Binder design against a Frigoribacterium pentapeptide repeat protein

The site on this pentapeptide repeat-containing protein, from an unclassified Frigoribacterium, poses a mixed chemical problem. Its N-terminal strands and loops interleave hydrophobic side chains with arginines and glutamates, so a partner has to cover nonpolar surface without stranding charges or backbone polar groups.

Target: MRVERPRWGSAELFDAELRSVHLVGGKIDFLNLRGARLTDVVIEGCTIGELDLGGVQALRVALVDCRIGTLDVTRASLSHTDLRTSDFSRIDGFEGLRGATIDELQLATFAPTMAAHLGLVVG

Starting design, a 94-residue minibinder: DKNKLVVLEDAGQLAKNATLYVNLIYDKKTGKYYVEPILEQKGKGGITRQMSDPEEFDDEKSAIKYLEENFGKKKAKKLLKKALKKIEKFKKKQ

Predicted structure:
């Protein structure tokens, strides 16, 4: 299933089961996928104010060329999940990104957040 | 609108309280087809709908191909079965 140019306000999809879903070229204020089960999901070229993946079970998910204000991955379980090419202004529940794939630019951008998560003091 | 036929089809339930619908639209005046996905959600305050931009097609074949590419052949066939009959009947009316 492919949805082109969604113009969504608050999309409430908590506890949803999404399989083979592609969202492309959209603008979404709030995408609530808390507790959802995601398999083969691609979000591409979207601007999203808040993406709530809290408590999700994800297999083969990609966020491609997206601009995301807040990504919440609190207690997320991510497998084969690719974040490369996307921008995130804020990430909540950073430990939930365990196993995700990031690129070199993201590594540099995330470094302060990772340091804080580990309790490092940078001076 | 007397020149447009709108056929709403259930494309599948995504969650207990959320269903994806598709409007298949035919404009008799221009001969054009449109496909409009709609996310429908139920909550405390009633039903809300999240829209997408309609995709425009110059003919039926292009609209069918679009539905097959976006929803798969099996789902597209199901969505189109009733809609195409309604469109054919609508075309024959003056």

All structures and outcomes here come from prediction, and none from measurement. Each trial edits the template, the best design so far, and is compared with it. Residues belong to the binder unless marked as the target's.

Trial 1. A18→Q and P37→I change two strand residues: A18 grazes target E12 and L13, and P37 grazes target V3. The variant is a far poorer predicted binder, with no reliable placement on the target. Either larger side chain could crowd the interface, but their effects cannot be separated.

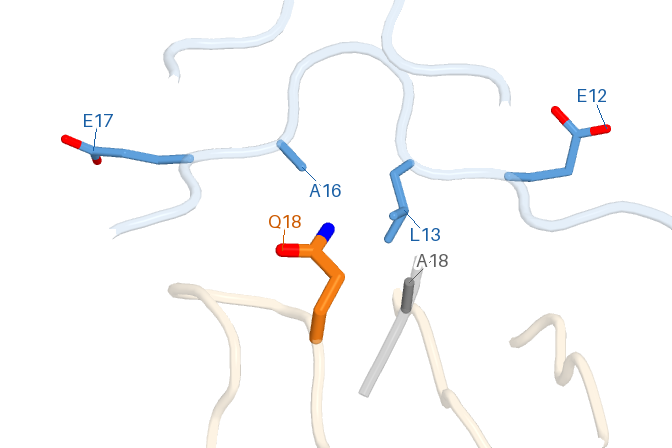
A18→Q near target E12, L13, A16 and E17, with the old side chain gray, the new one orange and target residues blue. Only one of the repeated predictions is pictured each time, with dashes for its possible hydrogen bonds; the text follows the consensus of the predictions, so the two can differ.

Trial 2. A15→F replaces a first-strand methyl resting against target A16, while P54→E changes a loop residue just touching target R5. The pair makes a much poorer predicted binder, and the binding mode becomes uncertain. The ring may not fit, or the loop may need proline's stiffness.

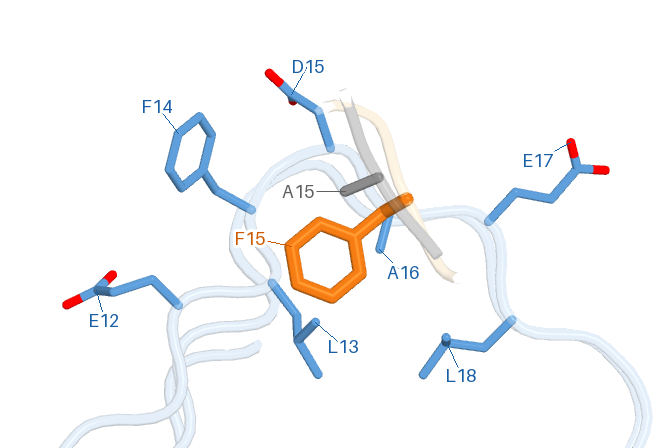
A15→F, overlaid on the earlier pose, beside target E12 through L18.

Trial 3. A15→I alone puts a branched side chain at the contact with target A16. This is a far poorer predicted binder, lacking a dependable pose. Since isoleucine is also nonpolar, the likely trouble is bulk.

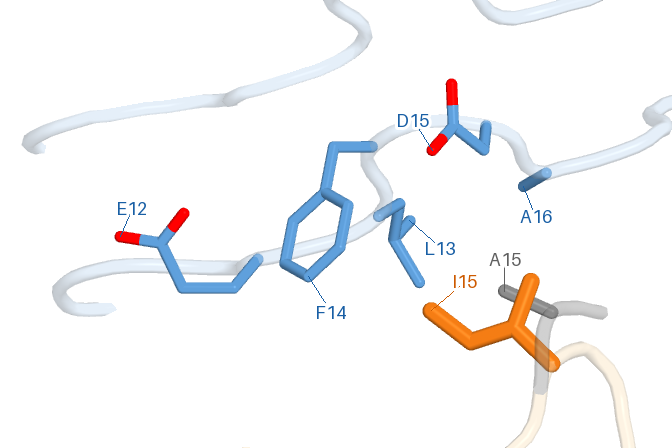
A15→I beside target E12 through A16.

Trial 4. A18→R lengthens and charges the second-strand residue that brushes target E12 and L13. A much poorer predicted binder results, with no convincing complex. Arginine could in principle pair with the glutamate, but this result and the glutamine in trial 1 are both consistent with limited room.

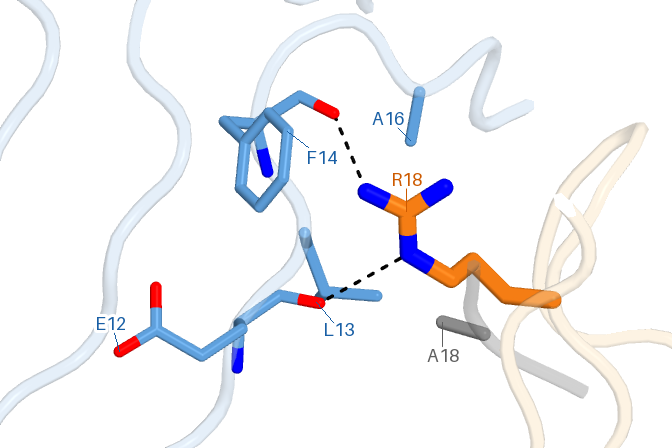
A18→R near target E12, L13, F14 and A16.

Trial 5. L14→Q alters a first-strand leucine that lies against target M1 and L18 and shares a backbone hydrogen bond with target E17. The design is a far poorer predicted binder and cannot be docked with confidence. An amide probably suits this greasy patch badly, as it would shed water without gaining polar partners.

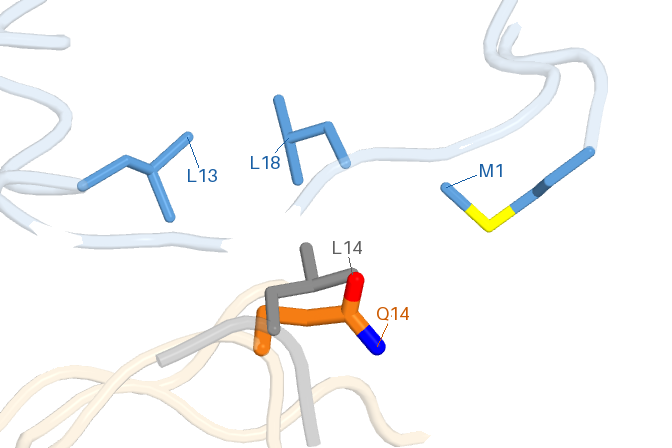
L14→Q among target M1, L13 and L18.

Trial 6. Q41→H replaces a third-strand amide that hydrogen-bonds to the backbone of target S10 and E12 and rests against target A11 and E12. Histidine gives a much poorer predicted binder with an unresolved pose. Its rigid ring may present donors and acceptors at unsuitable angles.

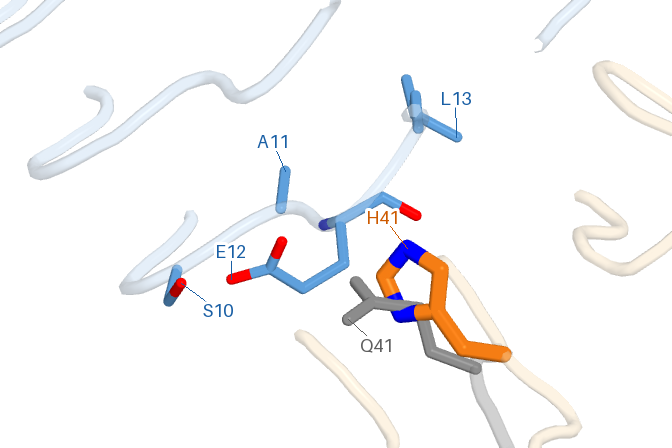
Q41→H beside target S10 through L13.

Trial 7. S52→K changes a loop serine that skims the target from V3 through W8. The variant is a far poorer predicted binder, and no trustworthy arrangement emerges. Lysine may be too long for such close quarters, or repelled by target R5 and R7.

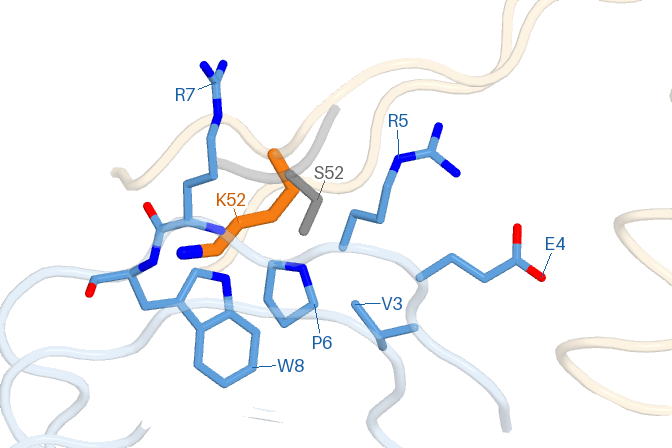
S52→K, overlaid on the earlier pose, along target V3 through W8.

Trial 8. L39→I swaps isomers at a third-strand position nestled against target W8, A11 and L13. It yields a much poorer predicted binder, without a settled pose. Hydrophobicity hardly changes, so shape probably matters: isoleucine branches closer to the backbone and fills space differently.

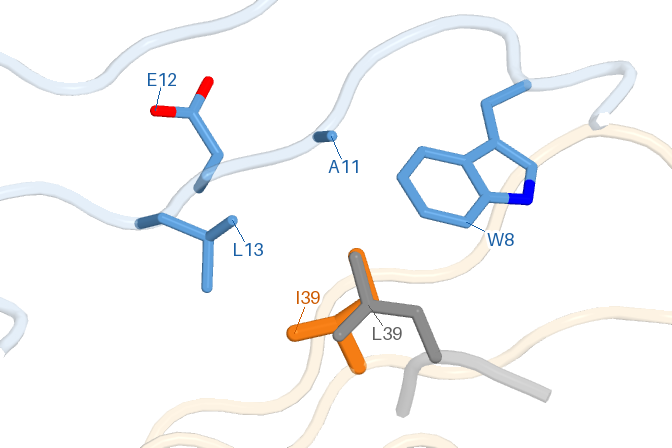
L39→I near target W8, A11, E12 and L13.

Trial 9. L39→Q makes the contact with target W8, A11 and L13 polar, and S52→P stiffens the loop skimming target V3 through W8. Together they give a far poorer predicted binder whose placement is unclear. Losing leucine's fit could be enough, though the proline may also contribute.

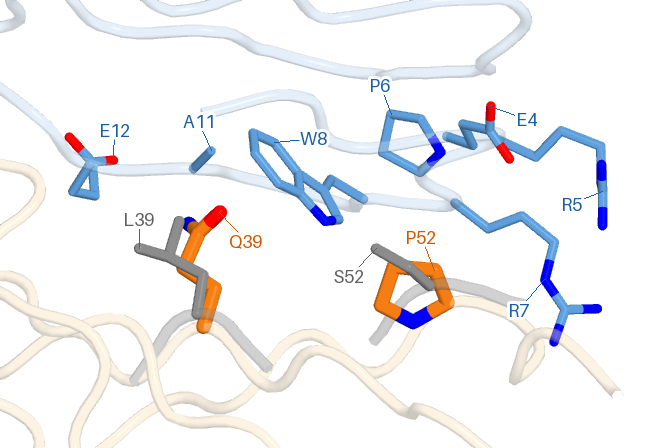
L39→Q and S52→P, overlaid on the earlier pose, with target E4 through W8, A11 and E12.

Trial 10. Q41→L removes the amide bonded to the backbone of target S10 and E12. The outcome is a much poorer predicted binder with no credible pose. Leucine's side chain cannot hydrogen-bond, and together with the histidine result this suggests a need for suitably placed polar atoms.

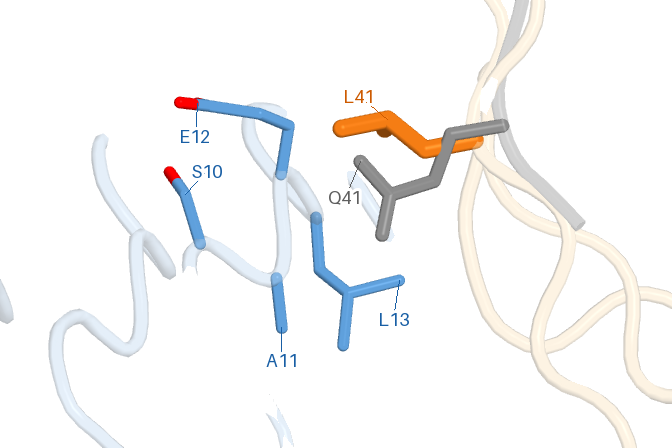
Q41→L, overlaid on the earlier pose, beside target S10 through L13.

Trial 11. V6→F enlarges a first-strand residue that has no consistent contact with the target. The variant is a better predicted binder and becomes the template. F6 makes no lasting target contact either, so the interface does not explain the gain; an effect on the binder's own fold is possible.

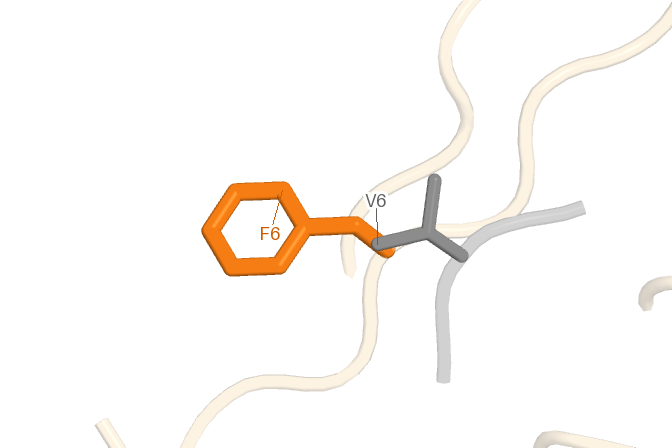
V6→F, with no target residue near enough to draw.

Trial 12. Q41→N shortens by one methylene the amide that reaches the backbone of target S10 and E12. This is a far better predicted binder, and N41 is carried forward with F6. Asparagine keeps the hydrogen bond and packing with target E12 but gives up target S10 and A11. Elsewhere, L39 regains its starting contact with target A11, and L14 leaves target M1. Keeping an amide may explain why this edit is tolerated, but the contacts hardly account for so large a gain.

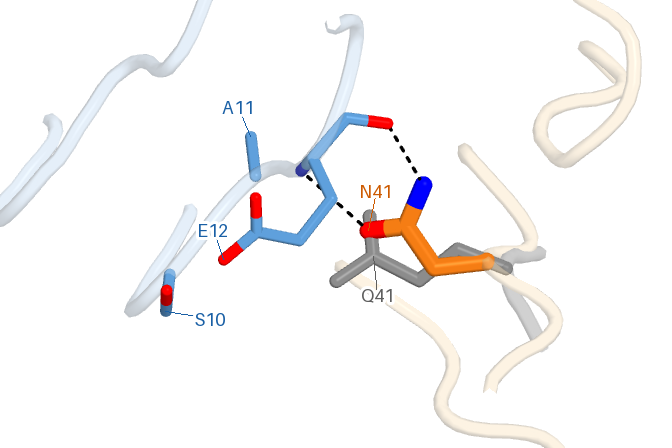
Q41→N beside target S10, A11 and E12.

Trial 13. M51→F changes a loop residue whose backbone hydrogen-bonds to target R7's backbone and to target W8. The result is a poorer predicted binder. Both bonds survive, leaving the drop unexplained by contacts; the ring may be less compatible with the loop's shape.

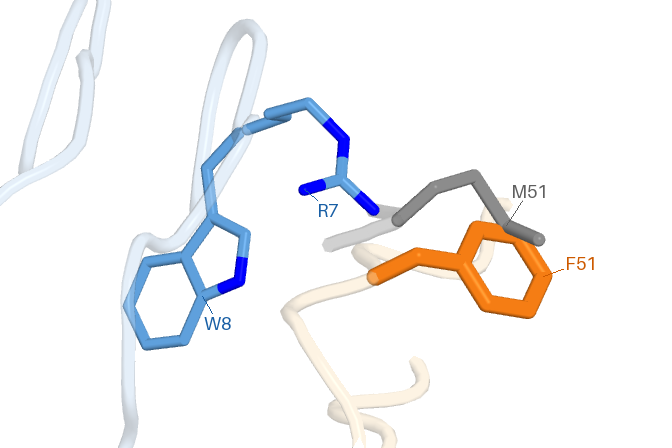
M51→F near target R7 and W8.

Trial 14. L14→K and P37→R add two positive charges. In this template L14 touches target L13 and L18 and bonds to target E17's backbone, while P37 sits against target V3. The variant is a far poorer predicted binder, with no reliable docking. Both charges face nonpolar partners, so either could be responsible.

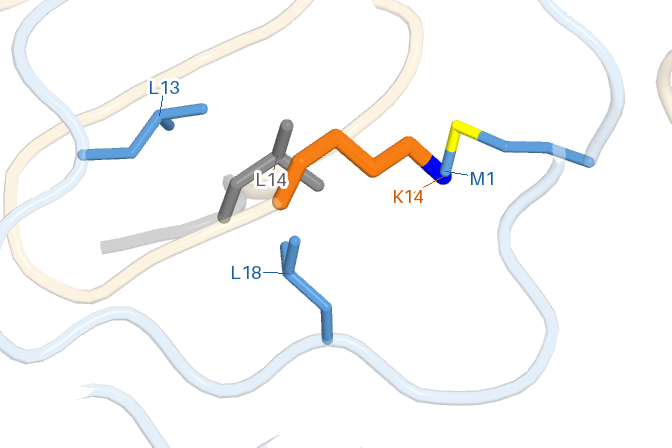
L14→K, overlaid on the earlier pose, among target M1, L13 and L18.

Trial 15. A15→S adds a hydroxyl to the methyl touching target A16. It makes a much poorer predicted binder. S15 keeps that contact, but L39 loses target A11, and D53 loses target R7 while its backbone bond moves from target R5 to E4. New contacts form from Y66 to target R2 and from N70 to target M1. Taken with the bulkier replacements, this suggests that position 15 needs to be both small and nonpolar.

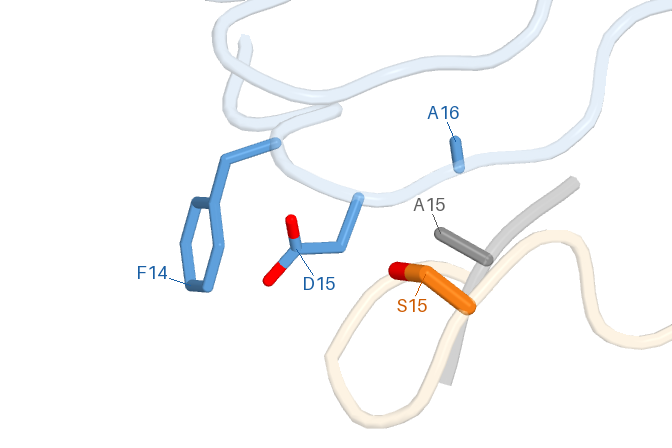
A15→S beside target F14, D15 and A16.

Trial 16. Q50→R replaces a fourth-strand glutamine that lies against target W8 and A11 and hydrogen-bonds to the backbone of target G9 and S10. Arginine produces a far poorer predicted binder. The pose shifts, leaving R50 only brushing target S10. L14 trades target E17 and L18 for M1 and W8, and A15 moves from target A16 to L18. The glutamine's bonds probably help hold the chains in register.

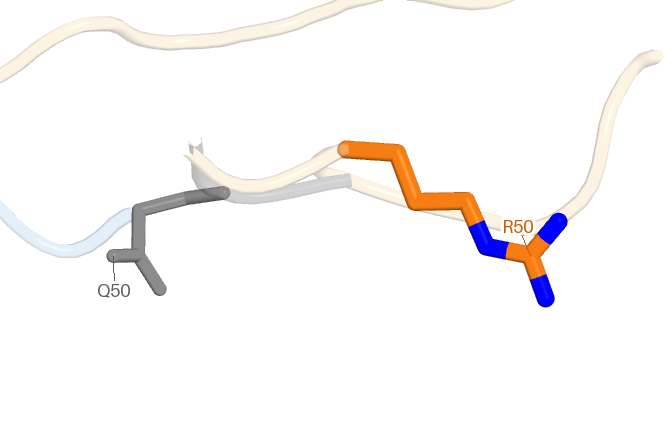
Q50→R, with the old binder overlaid on the new pose and no target residue near enough to draw.

Trial 17. L20→F enlarges a second-strand contact with target M1, and N70→H changes a helix residue that touches target R2 and pairs with its backbone. The combination is a much poorer predicted binder. F20 reaches both target M1 and V3, while H70 still touches target R2 but bonds to M1's backbone instead. L39 loses target A11 and Y66 loses target E4. Either ring may be nudging the chains out of alignment.

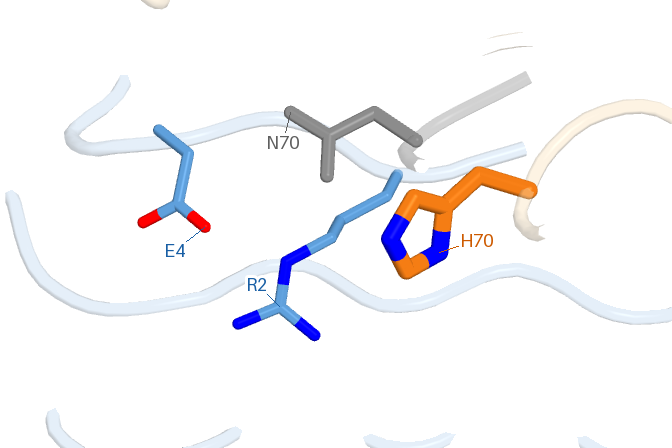
N70→H near target R2 and E4.

Trial 18. N41→Q restores the longer amide at the contact with target E12, and M51→P changes the loop residue whose backbone bonds to target R7 and W8. The pair gives a better predicted binder and becomes the template. Q41 recovers target S10 and A11, and P51 keeps both bonds, although L39 loses target L13 and Q50 loses target A11. Only P51 distinguishes this design from that of trial 11, which points indirectly to a benefit from proline, perhaps through holding the loop in shape. Which amide works best alongside it is untested.

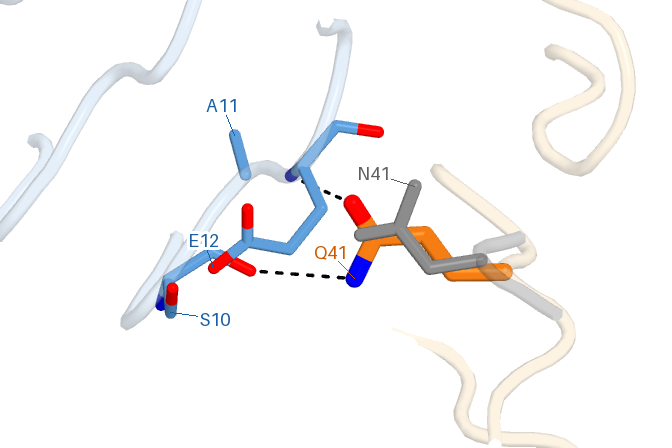
N41→Q beside target S10, A11 and E12.

Trial 19. L39→I is tried in the new template, where the leucine meets target W8 and A11. The variant is a far poorer predicted binder, with no dependable pose. The same response in two backgrounds strengthens the inference that leucine's shape matters.

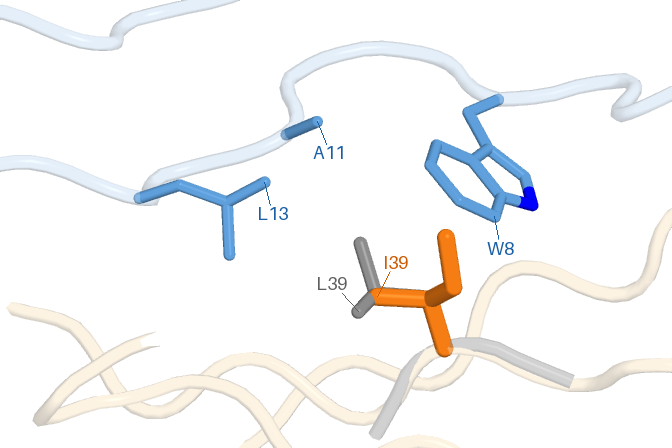
L39→I, overlaid on the earlier pose, near target W8, A11 and L13.

The best design comes from trial 18. It differs from the start by V6→F and M51→P, and is a far better predicted binder with a confidently modelled interface.

Final design: DKNKLFVLEDAGQLAKNATLYVNLIYDKKTGKYYVEPILEQKGKGGITRQPSDPEEFDDEKSAIKYLEENFGKKKAKKLLKKALKKIEKFKKKQ

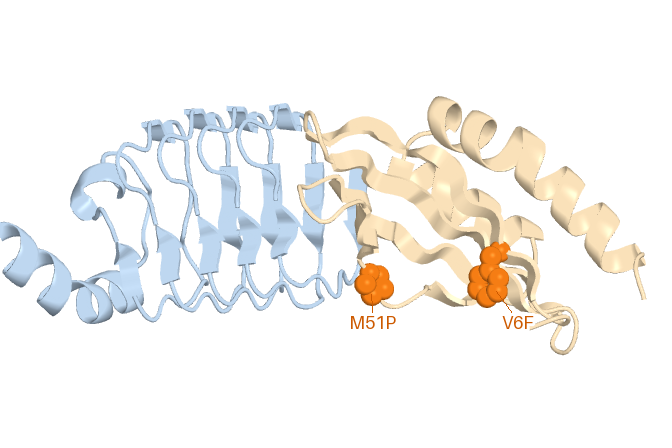
The final complex, with the target pale blue, the binder pale orange and side chains that differ from the start as orange spheres.

Against this target, the predictions favor closely fitted nonpolar side chains: leucine at 14 against target L13 and L18, alanine at 15 against target L13 and A16, and leucine at 39 against target W8 and A11. They favor amides facing the target's backbone, with glutamine at 50 for target G9 and S10, and glutamine or asparagine at 41 for target E12. Proline suits position 51, where the backbone makes the bonds, and phenylalanine at 6 appears to help without touching the target.

Other modelled contacts are not tested individually. L20, P37 and F71 cover target M1 and V3, D53 and E55 form salt bridges with target R7 and R5 respectively, Y66 hydrogen-bonds to target E4, and N70 pairs with target R2's backbone.

The predictions disfavor polarity at 14, bulk or a hydroxyl at 15, isoleucine at 39, non-amide replacements at 41 and phenylalanine at 51. They also disfavor long, positively charged side chains at 18, 50 and 52.